# Nanobody design review: hydroxymyristoyl-ACP dehydratase

The target is hydroxymyristoyl-ACP dehydratase from Bacteroidaceae.

Target sequence: MILRNNLYTVIRKEETSGGISYVIRLNPDHFIYEAHFPGEPVTPGVCILQLAQELLALEINEHLELKKIKNAKFTAVISPDQLTELTVAFPSIEIGKEEVACQCVISNIQLDLVYAKLSIICRKHERYEL

Starting nanobody, numbered sequentially along the chain: EVQLVESGGGLVQAGGSLGLSCSASGLTVSTNGMGWYRQAPGKQREFVARIRKGGSISYADTVKGRFTISRDNAKNTVYLQMNSLKPEDTAVYYCSSFGGDLEQYWGQGTLVTVSS

This is the structural model for those sequences.
């Protein structure tokens, strides 16, 4: 299941000396928020992990599959209803032969609020597979 | 072409009630989520209420228990019933939807003024 242009959209990409970041917006009308949870919509942690993996794949122009979660710390709930932009930052990306590792921080810069800090390893897929 | 048109704004005394309507064309309220947002002078636009395609509803904490969102699919219209109004509720109220194309659409807004 692909979440980009379904659960979220990329507003812009930002590059600094500290790394690259994507600015995204969640779709507050996504059907997942019907079930999770009525009256109190919450973005599931598995979706947060997947959007980080998808943006990493987009950045390095590779097909990736999440292999391992080295660490995932969820420090605040991401509610979809506010019209705030989220910053998905990659302070480090390590590209190997068969694997890509990264650290990822999801935050709201305007509110000075961190939602998640992730350390993940993804497997590279072959560029085209039959 | 998507159009969202709010109506029902006006001047009301604190403690009073007011009903807003949002008439939609170019998108269908029964198959899209619909939301109400508001913007007071000098402040950022803030979330008020949302009704999702499947019928689930969420409210901002500041309006829970006082405001009620609803829809009439036959009229392709979304409503915001505002009760126990406070001067803090003074704002331009906007109807919004993402539609099926994930573009965010806005109405032109309707002004609500709550006098003390």
């Amino acid at each position: 299941m692909i979440l980009r242009n379904n659960l979220y959209t990329v507003i812009r990409k930002e590059e600094t000396s500290g790394g690259i970041s994507y600015v995204i917006r969640l779709n507050p009308d996504h059907f997942i928020y019907e079930a999770h949870f009525p009256g109190e919509p919450v973005t599931p942690g598995v979706c947060i992990l997947q959007l980080a993996q998808e943006l990493l794949a987009l950045e390095i122009n590779e097909h990736l599959e999440l292999k391992k979660i080295k660490n995932a710390k969820f420090t605040a709930v991401i509610s979809p209803d506010q019209l705030t932009e989220l910053t998905v930052a990659f302070p480090s990306i390590e590209i190997g032969k068969e694997e890509v590792a990264c650290q990822c921080v999801i935050s709201n810069i305007q509110l000075d609020l961190v939602y998640a800090k992730l350390s993940i390893i993804c497997r590279k897929h072959e560029r085209y597979e039959l | 072409e998507v159009q969202l048109v709010e109506s029902g704004g006006g001047l009301v005394q604190a403690g009073g009630s007011l009903g807003l309507s949002c008439s939609a064309s170019g998108l269908t309220v029964s198959t899209n989520g619909m939301g109400w947002y508001r913007q007071a002078p000098g402040k950022q636009r803030e979330f008020v209420a949302r009704i999702r395609k499947g019928g689930s509803i969420s409210y901002a904490d500041t309006v829970k228990g006082r405001f009620t969102i609803s829809r009439d699919n036959a009229k392709n219209t979304v409503y915001l019933q505002m009760n126990s109004l406070k001067p803090e509720d003074t704002a331009v109220y906007y109807c919004s939807s993402f539609g099926g194309d994930l573009e965010q659409y806005w109405g032109q807004g309707t002004l609500v003024t709550v006098s003390s």

Every structure and outcome here is computed rather than measured, with each effect judged by comparing predicted interfaces.

## CDR2 and the target's E34

Round 1 makes K53->R, G54->Q and L102->G in the binder, for a predicted loss of affinity against the starting design, which remains the reference. Position 53 only grazes the target's E34 with either side chain, and Q54 keeps the backbone hydrogen bond to E34 while adding packing. In CDR3, L102 lies against the target's N5, T9 and N27, whereas glycine just brushes T9. That lost packing may contribute, but the three changes cannot be separated.

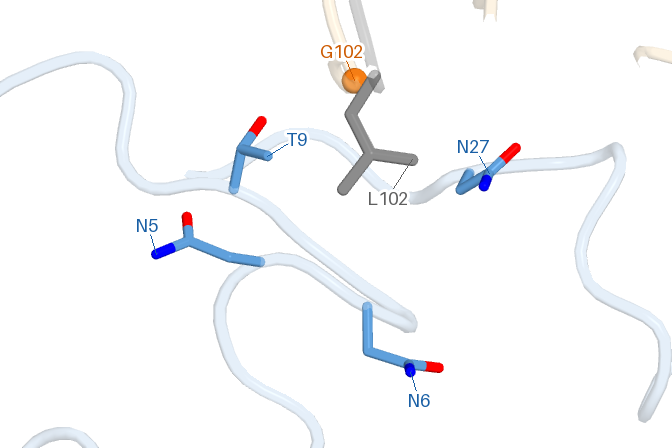
L102->G beside the target's N5, N6, T9 and N27, with the old side chain in gray, the new in orange and target residues in blue. Each close-up shows one of several predicted models, with close polar atoms joined by dashes; the discussion ignores those that don't recur across predictions.

In round 2, the complex bearing K53->R, S56->G and D101->Y is predicted to be much looser than with the reference. The variant has no reliable docked position, so its contacts cannot be read. Of the original residues, only S56 is firmly engaged, packing on the target's E34 and hydrogen bonding to it through both backbone and side chain. Losing this hydroxyl, a good partner for a carboxylate, is a plausible cause.

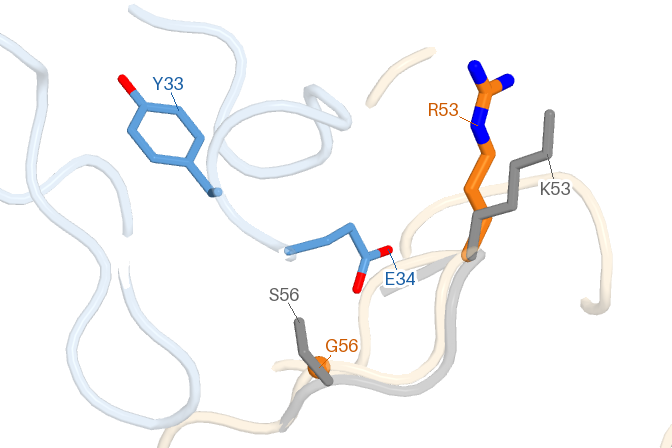
S56->G and K53->R near the target's Y33 and E34, with the variant laid onto the earlier design's pose.

Round 3 introduces R52->S, G55->D and S58->A, which is expected to lower binding sharply. Again the prediction settles on no pose. In the reference, R52 forms a salt bridge with the target's D81, hydrogen bonds to the backbone of P28 and rests against Y33, E34 and P41. The binder's S58 also hydrogen bonds to D81. The changes remove both side chains' ability to bond there and put an acid near the target's E34, and any of these could be costly.

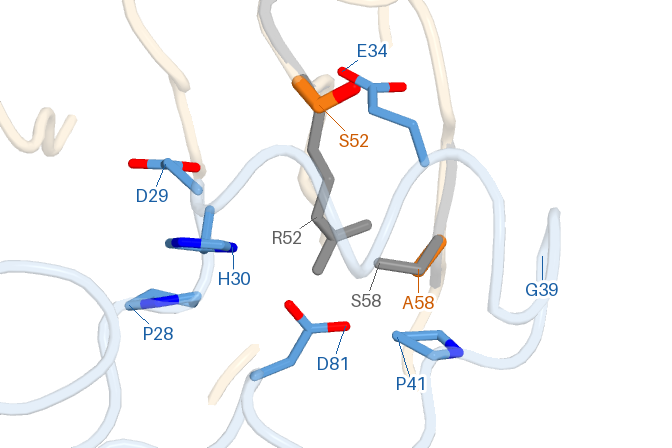
R52->S and S58->A overlaid on the earlier pose, with the target's P28, D29, H30, E34, G39, P41 and D81.

## CDR3 and the target's N5, N6 and R25

With D101->Y, L102->G and Q104->E in round 4, affinity is expected to increase, and this variant becomes the reference. Q104 only skims the target's R25 and L83, but E104 forms a salt bridge with R25. Y101 packs on the target's N5, where aspartate has no steady contact, while G102 again gives up the leucine's packing. Elsewhere in the loop, F98 gains packing and a backbone hydrogen bond with the target's D29, and G100 bonds backbone to backbone with its N6.

The new charge pair is an appealing explanation, though no variant isolates it. D101->Y and L102->G each appeared in an earlier losing combination, so a failed group need not condemn every member.

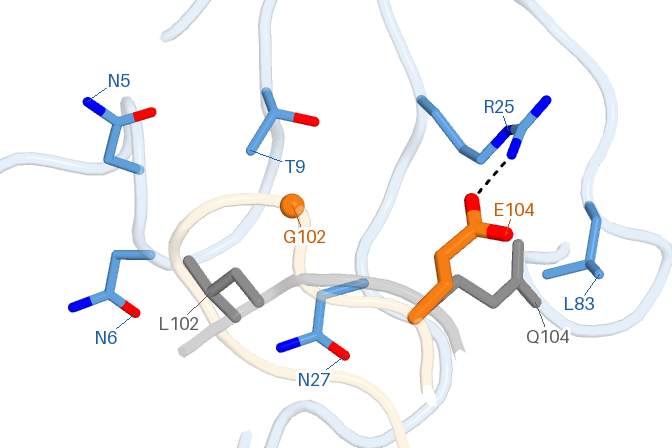
L102->G and Q104->E among the target's N5, N6, T9, R25, N27 and L83.

In round 5, the G100->D variant is predicted to bind more avidly than the reference, and it is carried forward. The backbone bond to the target's N6 disappears, and aspartate sits only loosely near N5, N6 and N27. The binder's Y37, S56 and F98 gain packing on the target's D81, P38 and N27, respectively. Meanwhile, S56 loses its backbone bond and packing with E34, and S58 slips off P41. These trades do not clearly explain the gain, though a residue less flexible than glycine may help settle the loop.

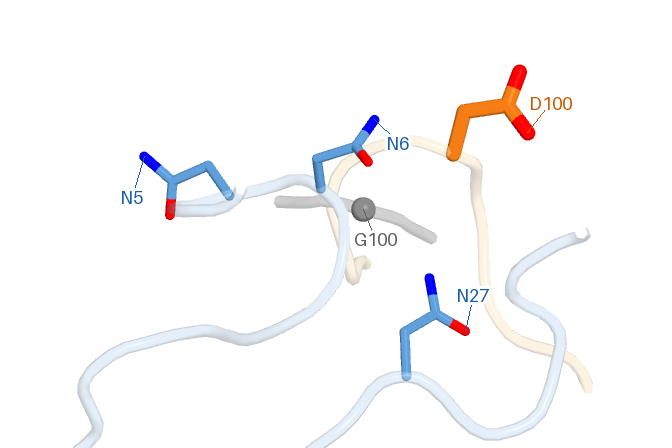
G100->D beside the target's N5, N6 and N27.

## Around the target's P28 and D29

Round 6 makes R50->G alone and gives a large predicted loss of affinity, with no dependable pose. In the reference, this CDR2 arginine packs on the target's P28 and D29 and forms salt bridges with D29 and D81. Glycine offers neither charge nor reach. The loss belongs to this one change, which suggests that a cation between these acids anchors the interface.

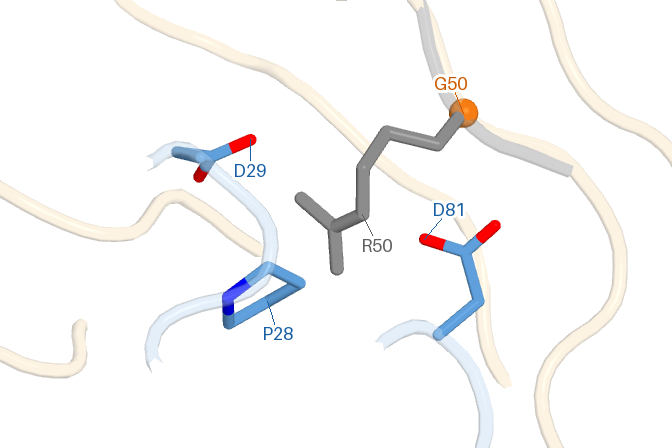
R50->G placed on the earlier design's pose, facing the target's P28, D29 and D81.

The round 7 complex, bearing G33->V, F98->H and E104->Q, is expected to be far looser than the reference. It cannot be placed with confidence. The binder's F98 normally spreads across the target's N27, P28, D29 and L83, a surface that the smaller, more polar histidine may cover poorly. Glutamine at 104 cannot keep the salt bridge to the target's R25, and valine at CDR1 position 33 may crowd its D29. Their shares of the loss are unknown.

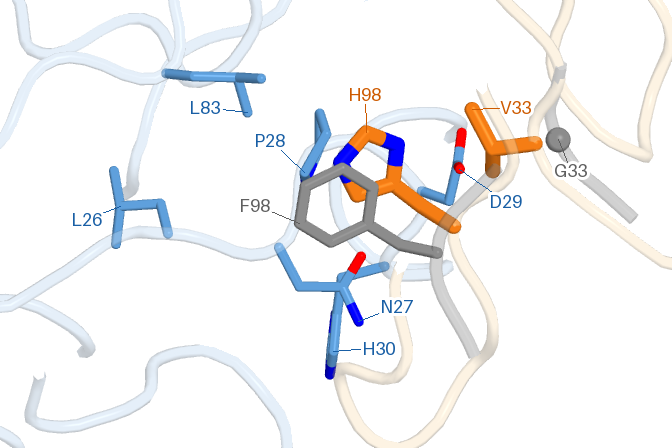
F98->H and G33->V on the earlier pose, with the target's L26, N27, P28, D29, H30 and L83.

## The CDR2 turn, with CDR1 and CDR3

Introducing G55->A in round 8 is predicted to leave binding intact. Both residues sit at the fringe of the target's E34, so the turn appears to accept a methyl group without gaining from it. The reference keeps glycine.

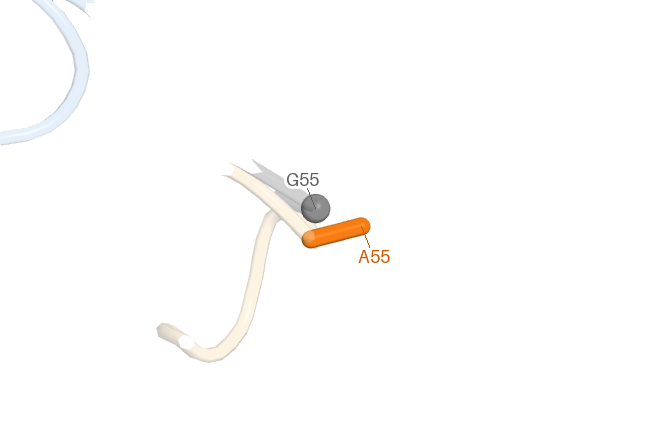
G55->A, with no target residue close enough to be drawn.

With G33->A, G54->S and Y101->F in round 9, the computed affinity falls steeply. Locally the changes look harmless: A33 packs on the target's D29, S54 adds a side-chain hydrogen bond to its E34, and F101 brushes its N5 and T9 just as tyrosine now does. However, the binder's R50 loses packing on D29, R52 loses packing on P41, and K53 loses a backbone hydrogen bond to E34. Side chains added at the two glycines may nudge more important neighbours out of place.

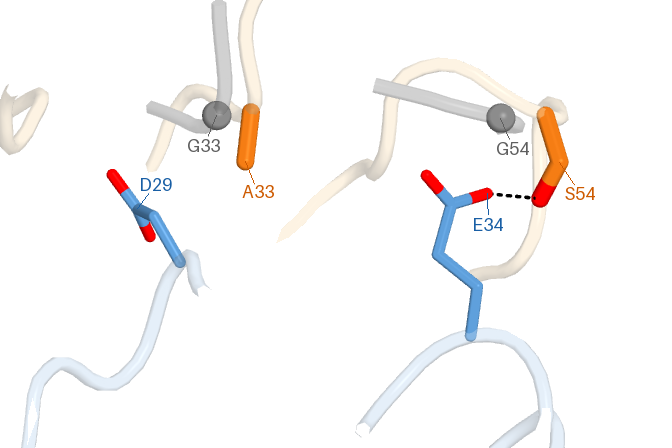
G54->S and G33->A next to the target's D29 and E34.

In round 10, the variant with G54->R, S56->H and S97->L is predicted to bind much less avidly than the reference. R54 forms a salt bridge with the target's E34 but gives up glycine's backbone bond to it. H56 packs on E34 in place of serine's hydrogen bond and its contact with P38, and L97 finds no steady partner.

The binder's K64 gains a salt bridge with the target's E40, but Y37 loses packing on D81, R52 loses packing on Y33, and K53's backbone bond to E34 goes. New charge pairs apparently do not make up for a disturbed fit.

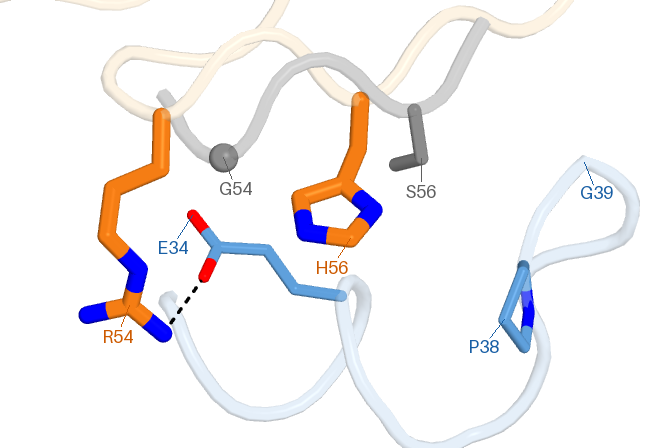
S56->H and G54->R beside the target's E34, P38 and G39.

Round 11 combines M34->P, G55->I and S56->D, for a large predicted affinity loss and no trustworthy pose. Aspartate at 56 would face the target's E34 with a like charge where serine supplies a hydrogen bond. The binder's M34 and G55 hardly reach the target, so proline and branched isoleucine there would more likely act by distorting the nanobody itself.

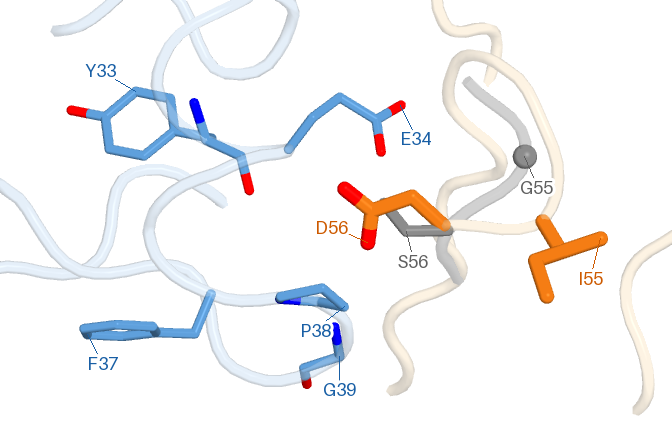
S56->D and G55->I laid onto the earlier pose, near the target's Y33, E34, F37, P38 and G39.

In round 12, the complex bearing G33->E, S56->R and F98->D is predicted to be much looser than the reference, and its geometry is unresolved. The binder's positions 33 and 98 both lie by the target's D29, so acids there could be repelled, and position 98 also loses its aromatic surface. Arginine at 56 complements the target's E34 in charge but may be too long for the serine's place.

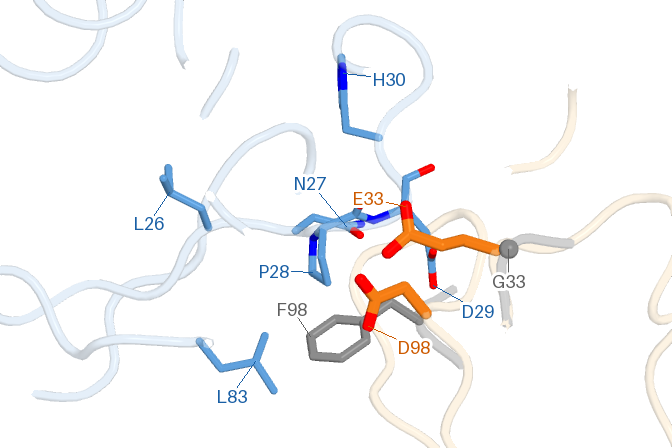
F98->D and G33->E on the earlier pose, with the target's L26, N27, P28, D29, H30 and L83.

## The target's D81, G39 and R25

Introducing R52->K alone in round 13 is expected to lower binding greatly, and no convincing pose emerges. Lysine keeps the positive charge, so charge alone appears insufficient. Arginine's flat guanidinium group can donate hydrogen bonds in several directions, which probably lets it hold the target's D81 and P28 backbone together while the side chain lies against Y33, E34 and P41.

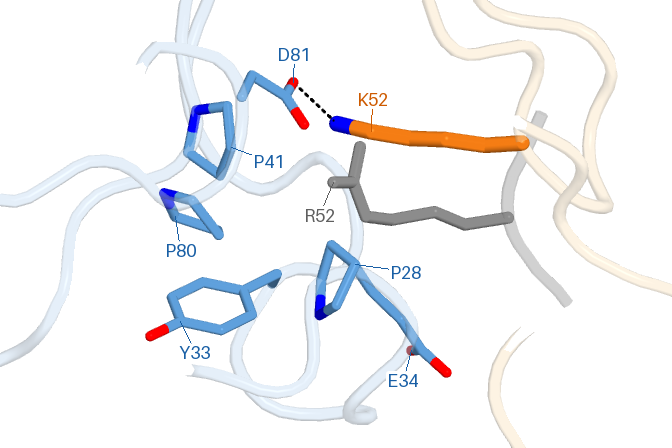
R52->K among the target's P28, Y33, E34, P41, P80 and D81.

With G54->D, I57->S and E104->Y in round 14, affinity is predicted to drop heavily. There is no credible pose to inspect. Tyrosine cannot replace the salt bridge between the binder's E104 and the target's R25, and D54 puts an acid beside the target's E34. I57 only grazes the target's G39, so serine there removes little direct contact. No single change can be blamed.

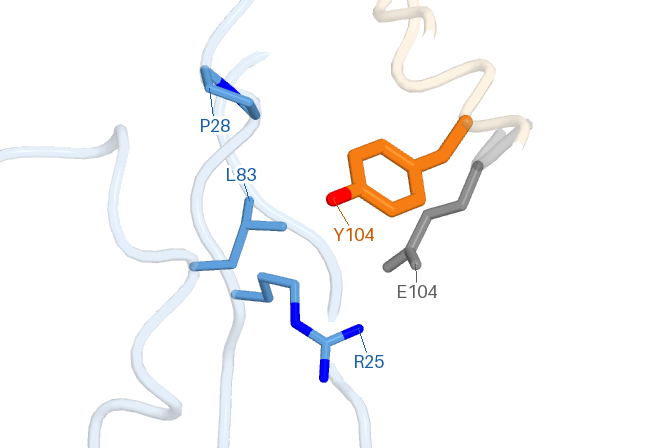
E104->Y overlaid on the earlier pose, beside the target's R25, P28 and L83.

In round 15, the S58->P variant is expected to bind less avidly than the reference. Serine packs on the target's G39 and hydrogen bonds to its D81, while proline makes only glancing contact with either. The binder's R52 also loses packing on Y33, and K53 loses its backbone bond to E34. The missing hydroxyl and a constrained backbone may both matter.

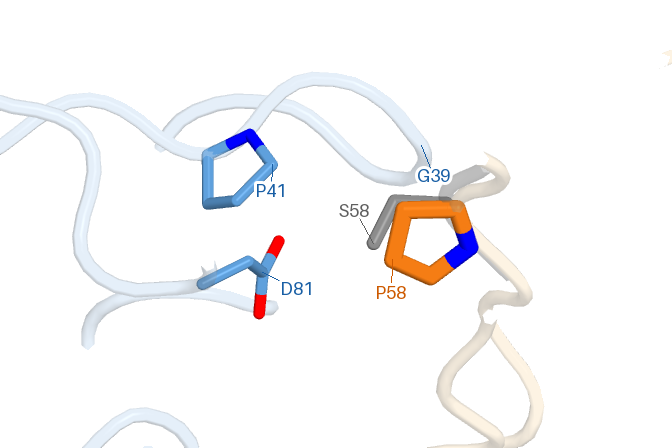
S58->P near the target's G39, P41 and D81.

Round 16 makes I57->D, giving a predicted loss of affinity. Either residue only skirts the target's G39, so local contacts do not explain the result. Farther away, the binder's Y37 loses packing on the target's D81 and F98 on its N27, which hints at a small shift in how the nanobody sits.

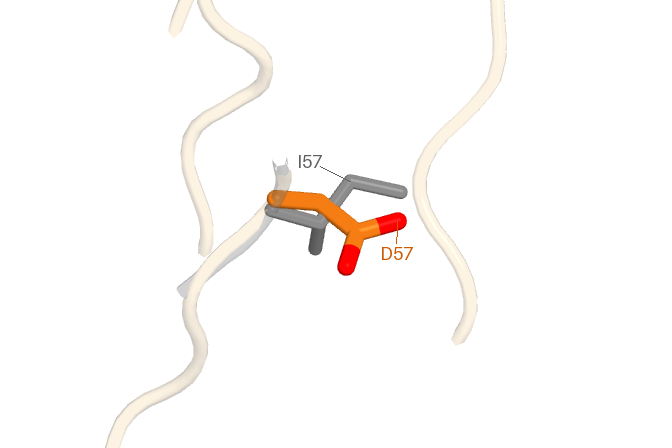
I57->D, with no target residue near enough to be shown.

## The resulting complex

The best design is the round 5 reference, carrying G100->D, D101->Y, L102->G and Q104->E, all in CDR3. It is predicted to bind far better than the start, although its modelled interface is only moderately confident.

Final sequence: EVQLVESGGGLVQAGGSLGLSCSASGLTVSTNGMGWYRQAPGKQREFVARIRKGGSISYADTVKGRFTISRDNAKNTVYLQMNSLKPEDTAVYYCSSFGDYGEEYWGQGTLVTVSS

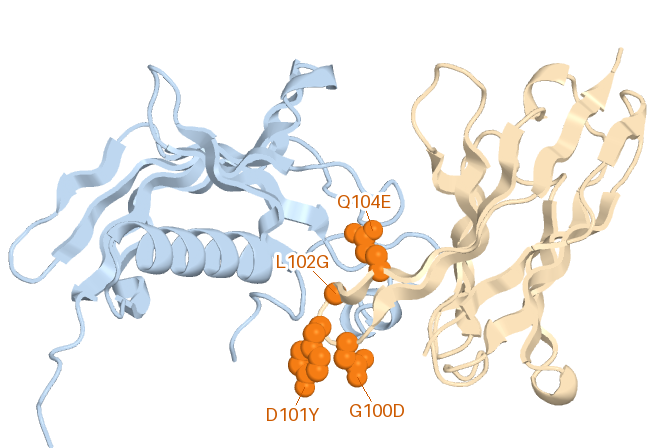
The whole final complex, with the target in pale blue, the binder in pale orange and side chains that differ from the start as orange spheres.

## What this target wants

The predictions favor arginine at binder positions 50 and 52, facing the target's acidic D29 and D81. Single changes support both, and at 52 even lysine falls short. They also favor serine at 58 as a hydrogen-bond donor to D81, and isoleucine over aspartate at 57.

Around the target's E34, the favored arrangement is compact: backbone bonds from binder positions 53 and 54, and a serine hydroxyl at 56. Every variant replacing G33, G54 or S56 in the binder fares worse, though always alongside other changes. Position 55 tolerates alanine.

In CDR3, the predictions favor an aromatic F98 over the target's P28 and L83, an acid at 104 opposite its R25, and aspartate over glycine at 100. Only the last is tested alone, and Y101 and G102 are supported only together with E104. The framework residues Y37, F47 and W106 cover the target's D81 to L83, and Q44 hydrogen bonds to its Q110, but none of these is varied.

The predictions argue against replacing either arginine, putting proline at 58, or placing acids directly against the target's D29 or E34. They also discourage added bulk that wins a local contact while loosening the surrounding fit.